The binder covered a largely helical surface of the bacterial nucleoid-associated protein BSOLF_2762. This surface comprised a methionine-rich helix near the N terminus, a second helix near the C terminus and the loop that follows it.

Target sequence: MNMQNMMKQVKKMQQEMEKAQEALKHKTVTGTAGGGAVQVEMNGHKEVLSIKLKQEVVDPEDLSMLEDLLVLAVNDALAKVDALAQEDLGKITGGLKLPGLF

Starting design, a 92-residue minibinder: SEELMREIEESAEMGLELLRRSRDPFHRLLLRVYRRFVAEYEGEDREAASILAGLYVNSVYGRDPADRERGKRLLDRYIEVLEERMAREAAS

Folding the sequences together gives this model.
């Protein structure tokens, strides 16, 4: 009796977590640096979708400033994806009706 | 069989190890969900819950396709083992 419920719950749990993981691919964040002069759009699977630059950060005589801003913008996007994933997946665990989960 | 159960336990442990070593926020959440699920059971049921969770994890998130396919096959086989156990217990 408890074993049948266990097998149903773990299957449902895994199916919902797989669905949630796939859904993250369609959610996006924007990482920024330089007051928005560098913008990196990233999805929940940490794929970079686009990079936008303002002309003022493109200086052929000083590429290191752009490189630094890109690093900052990418890391900002990665932090936002982590936060998005934790929030979104936390909602999934609340809906799974697992004893003692929340 | 002992060989089958060894394969099952190894595949489940592979899934657990993947989660324990991961820095991915999703894997960290999944490990928390898994631990709470297992904690709702005791004795042999807790062991079964842990194995089931590990097999599901390996079948979906295993590092390569071979690990994932083996995990799926072993999950099916372990469900059969549990169903046989339930049938035996119901008959007693």

At the start, binder helices 3 and 4 lay along the target's N-terminal helix, around M3, M6, M7 and V10. Binder helix 2 touched that helix too and reached across to target L89, T93 and P99. All structures and binding outcomes were computed, and none came from measurement. Each variant was made from, and compared with, the best design up to that point, called the working design.

## Variant 1

R32L/V33M left predicted binding about the same. In binder helix 2, L32 reached target L98 and L101, whereas arginine had lacked a steady partner. M33 kept the valine's contact with target T93 and added M13 and M17. The extra nonpolar contact brought no evident benefit, and neither edit was kept.

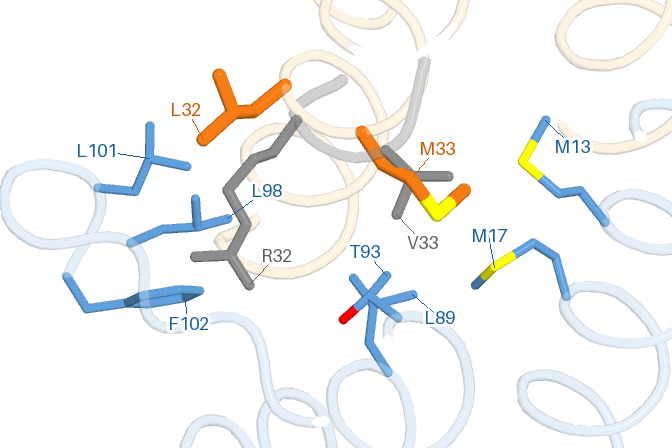
R32L/V33M near target M13, M17, T93, L98 and L101, with old side chains in gray, new ones in orange and target residues in blue. Here and below, any dashes link polar atoms that lie close in one sampled model; the text counts only contacts that most of the models share.

## Variant 2

A48F, in helix 3, was computed to be neutral and was set aside. Alanine had rested against target M3, while phenylalanine met M1 and M6. The binder also shifted, its F26 trading target M17 and L89 for A20 and L24, so gains and losses may have cancelled.

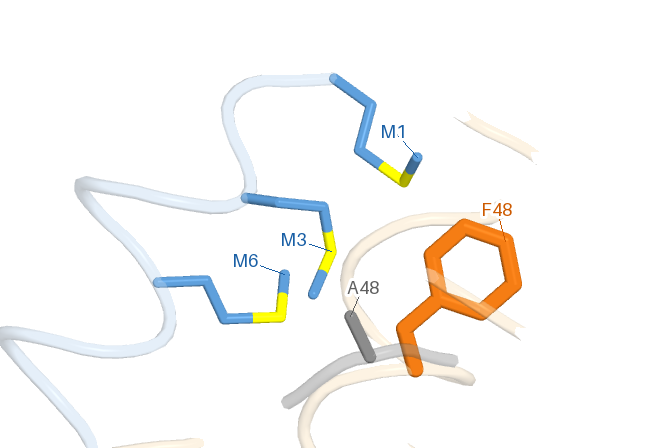
A48F beside target M1, M3 and M6.

## Variant 3

With Y56M, the modelled interaction got much stronger. This helix 3 tyrosine had lain against target V10, K11 and Q14. Methionine kept V10 and Q14 but exchanged K11 for M13 and M17, suggesting that a flexible, nonpolar chain fitted among the target's methionines better than a rigid ring. Elsewhere, binder D24 gained a salt bridge to target K46, though it also approached the like-charged D82. This variant became the working design.

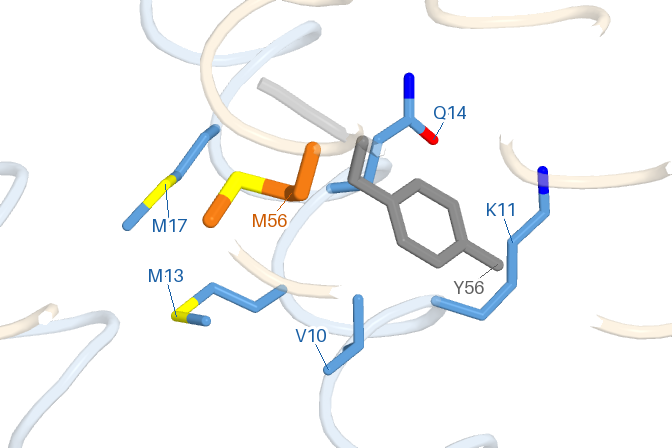
Y56M among target V10, K11, M13, Q14 and M17.

## Variant 4

L29Q made little difference to predicted binding and was not adopted. Both side chains at this helix 2 position lay against target Q86 and L89, a partly polar patch that apparently accepted an amide as readily as a hydrocarbon.

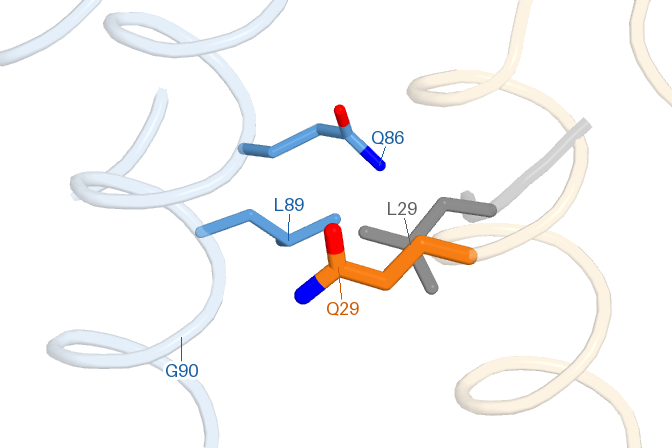
L29Q with target Q86, L89 and G90.

## Variant 5

The R36E variant was expected to bind about as well as the working design, which stayed in place. The helix 2 arginine had touched target L98 and G100 and hydrogen-bonded to the backbone of P99 and G100. Glutamate touched only target L101, so those bonds to the loop probably contributed little.

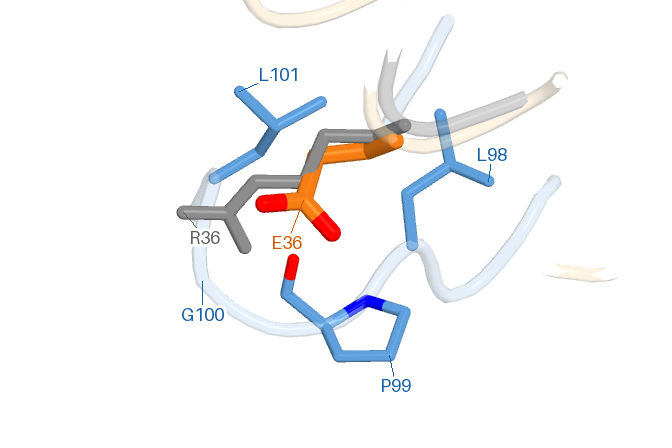
R36E beside the target loop from L98 to L101.

## Variant 6

P25V was predicted to impair binding and was dropped. Proline and valine both only grazed target D82 and Q86, but binder F26 lost target Q86 and binder Y61 lost target M17. Proline's rigid ring may have helped to position the start of helix 2.

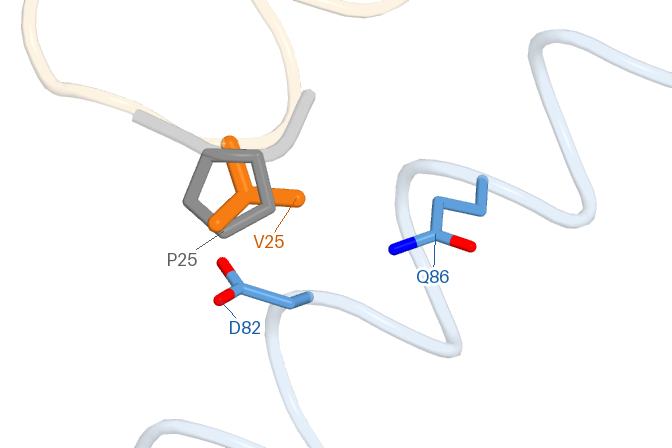
P25V near target D82 and Q86.

## Variant 7

After H27F, the modelled interaction was essentially unchanged. Neither ring at this helix 2 position touched the target steadily, which may explain the indifference despite small contact changes elsewhere. Histidine was retained.

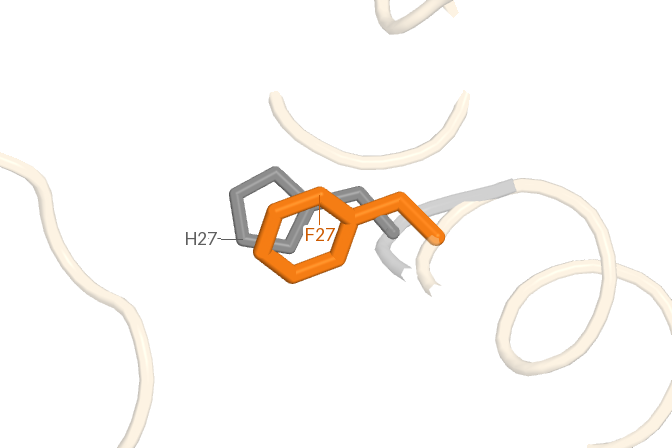
H27F, with no target residue near enough to be drawn.

## Variant 8

L30F/E40N was computed to be highly unfavorable, and both helix 2 edits were discarded. F30 kept the leucine's contact with target L89 and added M17, while N40 hydrogen-bonded to the backbone of target P99, a residue the glutamate had leaned on. Binder F26 lost target Q86, and binder R36 lost its bond to P99. The larger ring may have crowded the interface, but neither edit was tested alone.

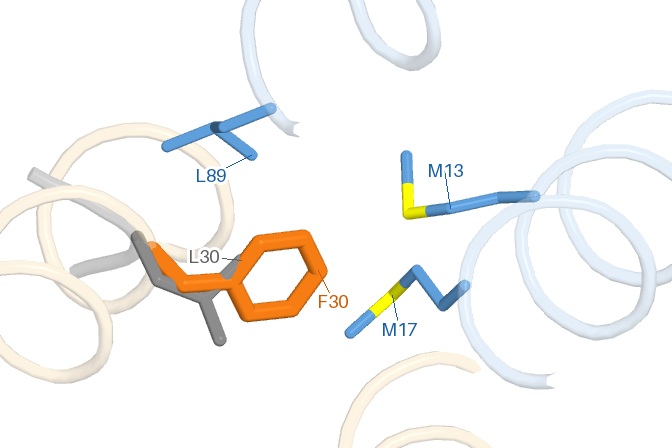
L30F among target M13, M17 and L89.

## Variant 9

V60S was predicted to diminish binding sharply and was not kept. From helix 3, valine had nestled among target Q14, M17, E18 and Q21. Serine offered only a hydrogen bond from its backbone to Q21, and binder L30 and L52 lost target L89 and M7, respectively. A small polar residue apparently could not replace the valine's nonpolar bulk.

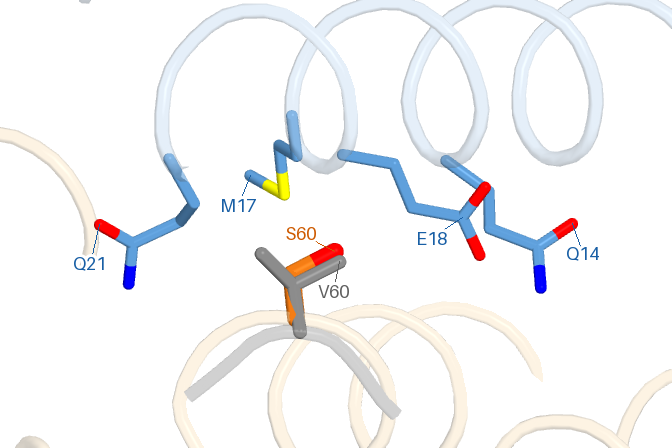
V60S facing target Q14, M17, E18 and Q21.

## Variant 10

L29T/D76Y had no clear effect on predicted binding, so the working design stood. T29 stayed against target L89 and hydrogen-bonded to Q86, which leucine had simply touched. In helix 4, Y76 replaced the aspartate's salt bridge to target K11 with packing against the same lysine. The exchanges may have been individually neutral or may have offset each other.

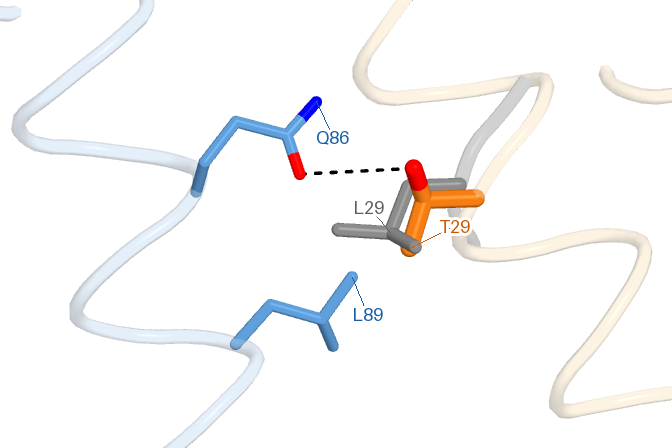
L29T next to target Q86 and L89.

## Variant 11

R36E/R63E/Y78F/M86A was computed to be neutral overall and was not carried forward. Binder positions 63, in a loop, and 78, in helix 4, had no steady partner before or after. E36 gave up the target loop, and binder A86 lost the methionine's contacts with target M3, Q4 and M7. Both sets of contacts therefore appeared dispensable in this combination.

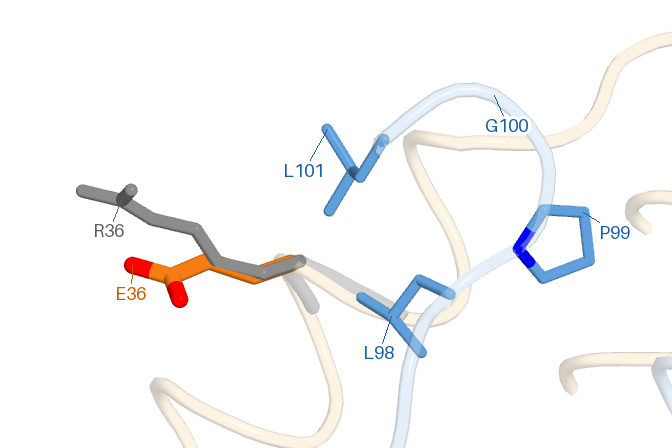
R36E alongside target L98, P99, G100 and L101.

## Variant 12

With V33T/E40A/Y41I/L52V, the modelled interaction got much weaker, and the set was dropped. T33 only brushed target T93, where valine had packed, and the shorter V52 in helix 3 kept target M6 and V10 but lost M7. A40 still touched target P99, while loop residue I41 kept target M6 and traded N2 for M1. Thinner packing at binder positions 33 and 52 was a plausible cause, although no edit was isolated.

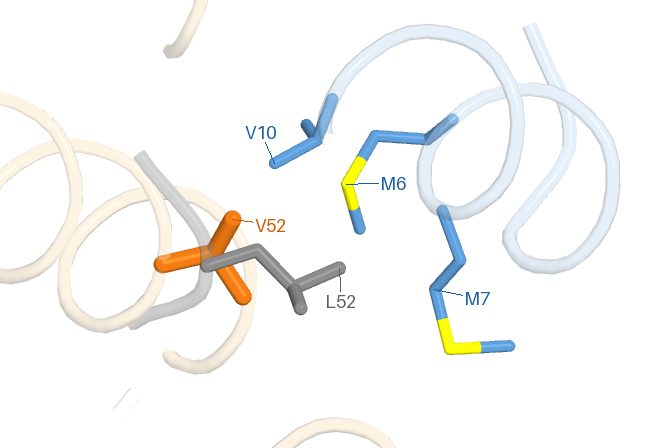
L52V against target M6, M7 and V10.

## Variant 13

The Y41F/L55M/V60R/K72R variant was expected to be a far weaker binder and was discarded. It could not be placed reliably on the target, so its contacts were unknown. Previously, binder Y41 had touched target N2 and M6, binder K72 had paired with target E18, and binder L55 had lacked a steady partner. A long, charged arginine may not have fitted the valine's site, but the other edits could also have contributed.

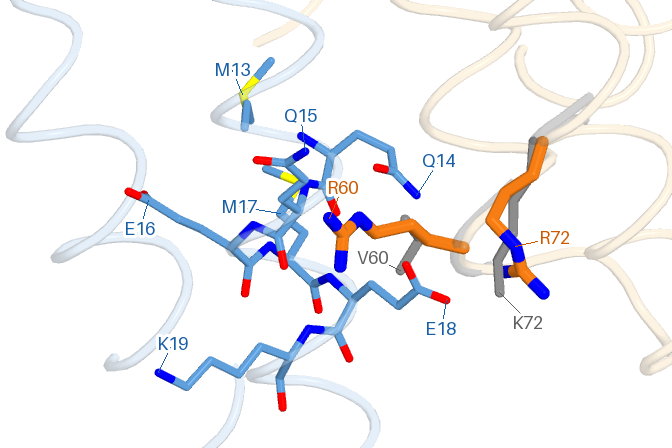
V60R/K72R laid onto the working design's pose, near target Q14, M17 and E18.

## Variant 14

F26V/L29Q was predicted to improve binding. In helix 2, the smaller V26 kept target A85 and Q86 but released L89, while Q29 lay against L89 and added a hydrogen bond to the backbone of target Q86. Binder S59 also gained a hydrogen bond to target Q14. Since L29Q alone had been neutral, the gain probably came from F26V or from the pairing, perhaps because valine left the glutamine more room. Both edits entered the working design.

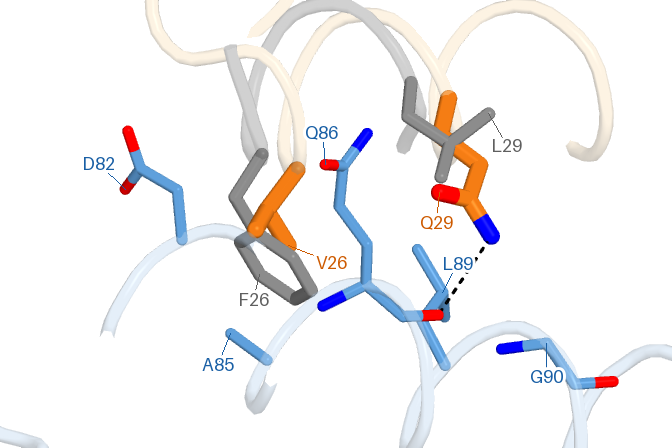
F26V/L29Q along target D82, A85, Q86, L89 and G90.

## Variant 15

D45K/A53F/D76N/L82A was predicted to boost binding, and all four edits were carried forward. In helix 3, F53 reached target M13, whereas alanine had made no steady contact, and position 45 remained at the fringe near target M1 and M6. In helix 4, N76 gave up the salt bridge to target K11, and A82 kept target M7 but lost M3. The new pairing of an aromatic ring with methionine was an attractive explanation, though its share could not be separated.

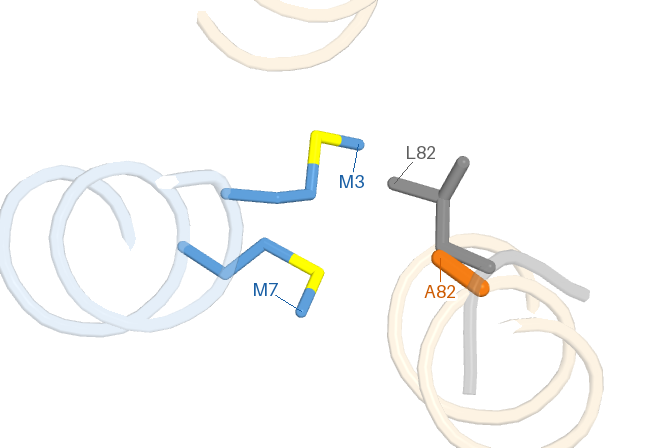
L82A near target M3 and M7.

## Variant 16

D24P/R36G/Y61M/K72R was computed to be strongly unfavorable and was rejected. P24, in a loop, lost the salt bridge to target K46, and R72, in helix 4, lost the one to target E18. M61 kept target M17 but not Q21, and G36 left target L101 and only skimmed G100. Lost charge pairs, reduced packing and a helix-loosening glycine could each have played a part.

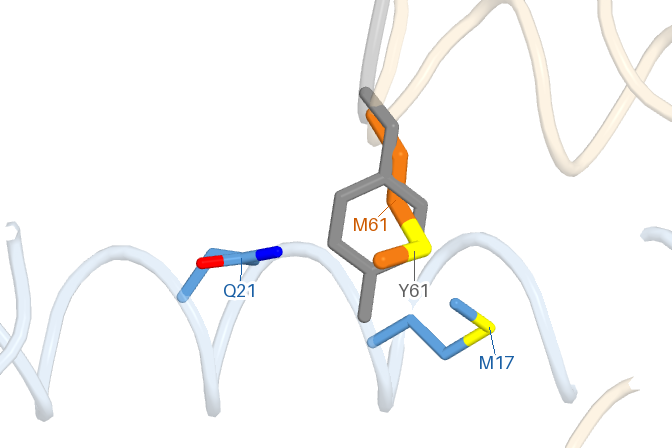
Y61M beside target M17 and Q21.

## Variant 17

S59L made the modelled interaction far weaker, so serine stayed. This helix 3 residue had hydrogen-bonded to target Q14, which leucine could only lean against. Binder Q29 also lost its hydrogen bonds to target Q86, and binder V60 lost target E18. Because the serine's bond had also appeared in neutral variants, the leucine's bulk may have mattered more than the missing bond.

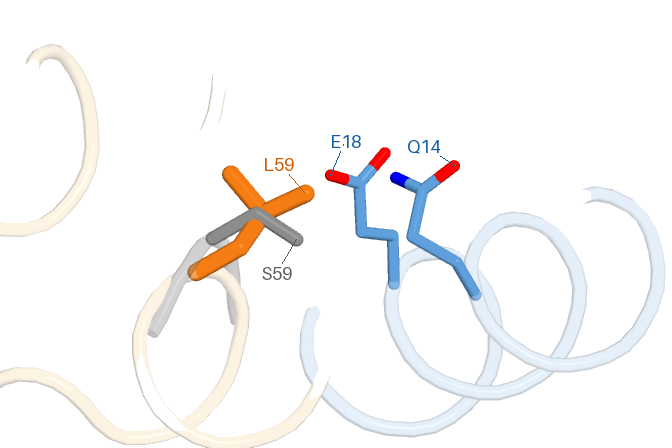
S59L facing target Q14 and E18.

## Variant 18

L52R was predicted to impair binding severely and was not adopted. Leucine had sat against target M6, M7 and V10, and the arginine variant yielded no dependable placement from which to read contacts. Burying a charge in this nonpolar patch was the likely difficulty.

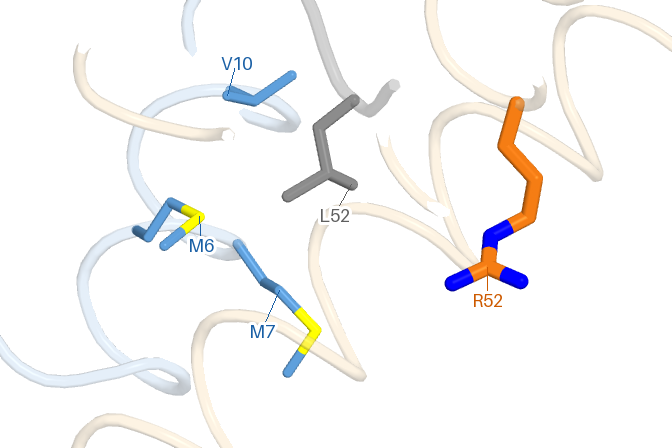
L52R laid onto the working design's pose, beside target M6, M7 and V10.

## Variant 19

The Y61S variant was expected to be a weaker binder, and tyrosine was retained. Its ring had extended from helix 3 to cover target M17 and Q21, whereas serine made no steady contact. Binder Q29 also came away from target Q86. Serine was probably too short to span the gap.

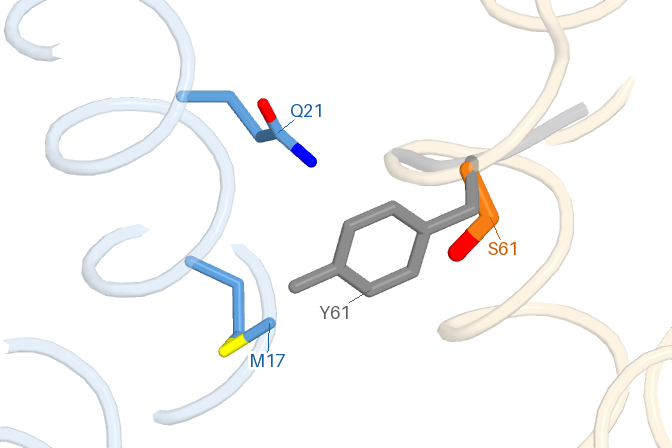
Y61S with target M17 and Q21.

## The resulting design

The best design overall was variant 15, which carried F26V/L29Q/D45K/A53F/Y56M/D76N/L82A. It was expected to be a much stronger binder than the starting design, and its interface was modelled with confidence.

Final sequence: SEELMREIEESAEMGLELLRRSRDPVHRQLLRVYRRFVAEYEGEKREAASILFGLMVNSVYGRDPADRERGKRLLNRYIEVAEERMAREAAS

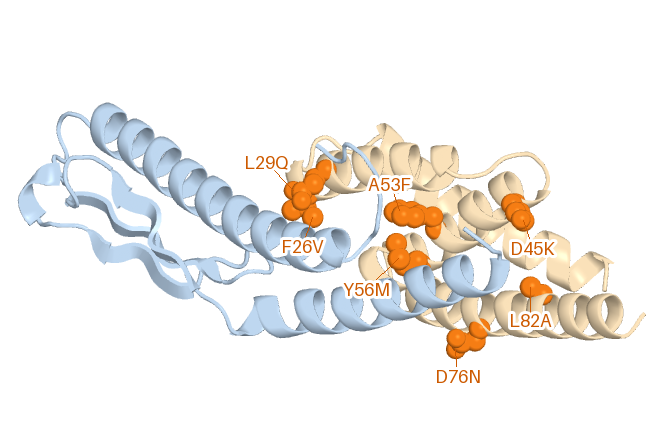
The whole final complex, with the target in pale blue, the binder in pale orange and side chains that differ from the start as orange spheres.

## What the predictions favored

The predictions chiefly favored close nonpolar packing of binder helix 3 against the target's N-terminal helix. That meant leucine at 52 for target M6, M7 and V10, flexible methionine over tyrosine at 56 for target M13 and M17, and valine at 60 with a large side chain at 61 for target M17 and Q21. Position 59 was better served by a small polar serine facing target Q14 than by leucine.

In helix 2, proline was preferred to valine at 25. Support for binder V26 with Q29 near target Q86, and for binder F53 on target M13, came only from combined edits. The same was true for keeping binder L30 and the salt bridges made by binder D24 and K72.

The changes to avoid were arginine at binder position 52, serine at 60 or 61, and added bulk at 59. Extra contact alone did not ensure a predicted gain: changes at binder positions 32 and 36, toward the target's C-terminal loop, and at 48, toward its N terminus, made little difference.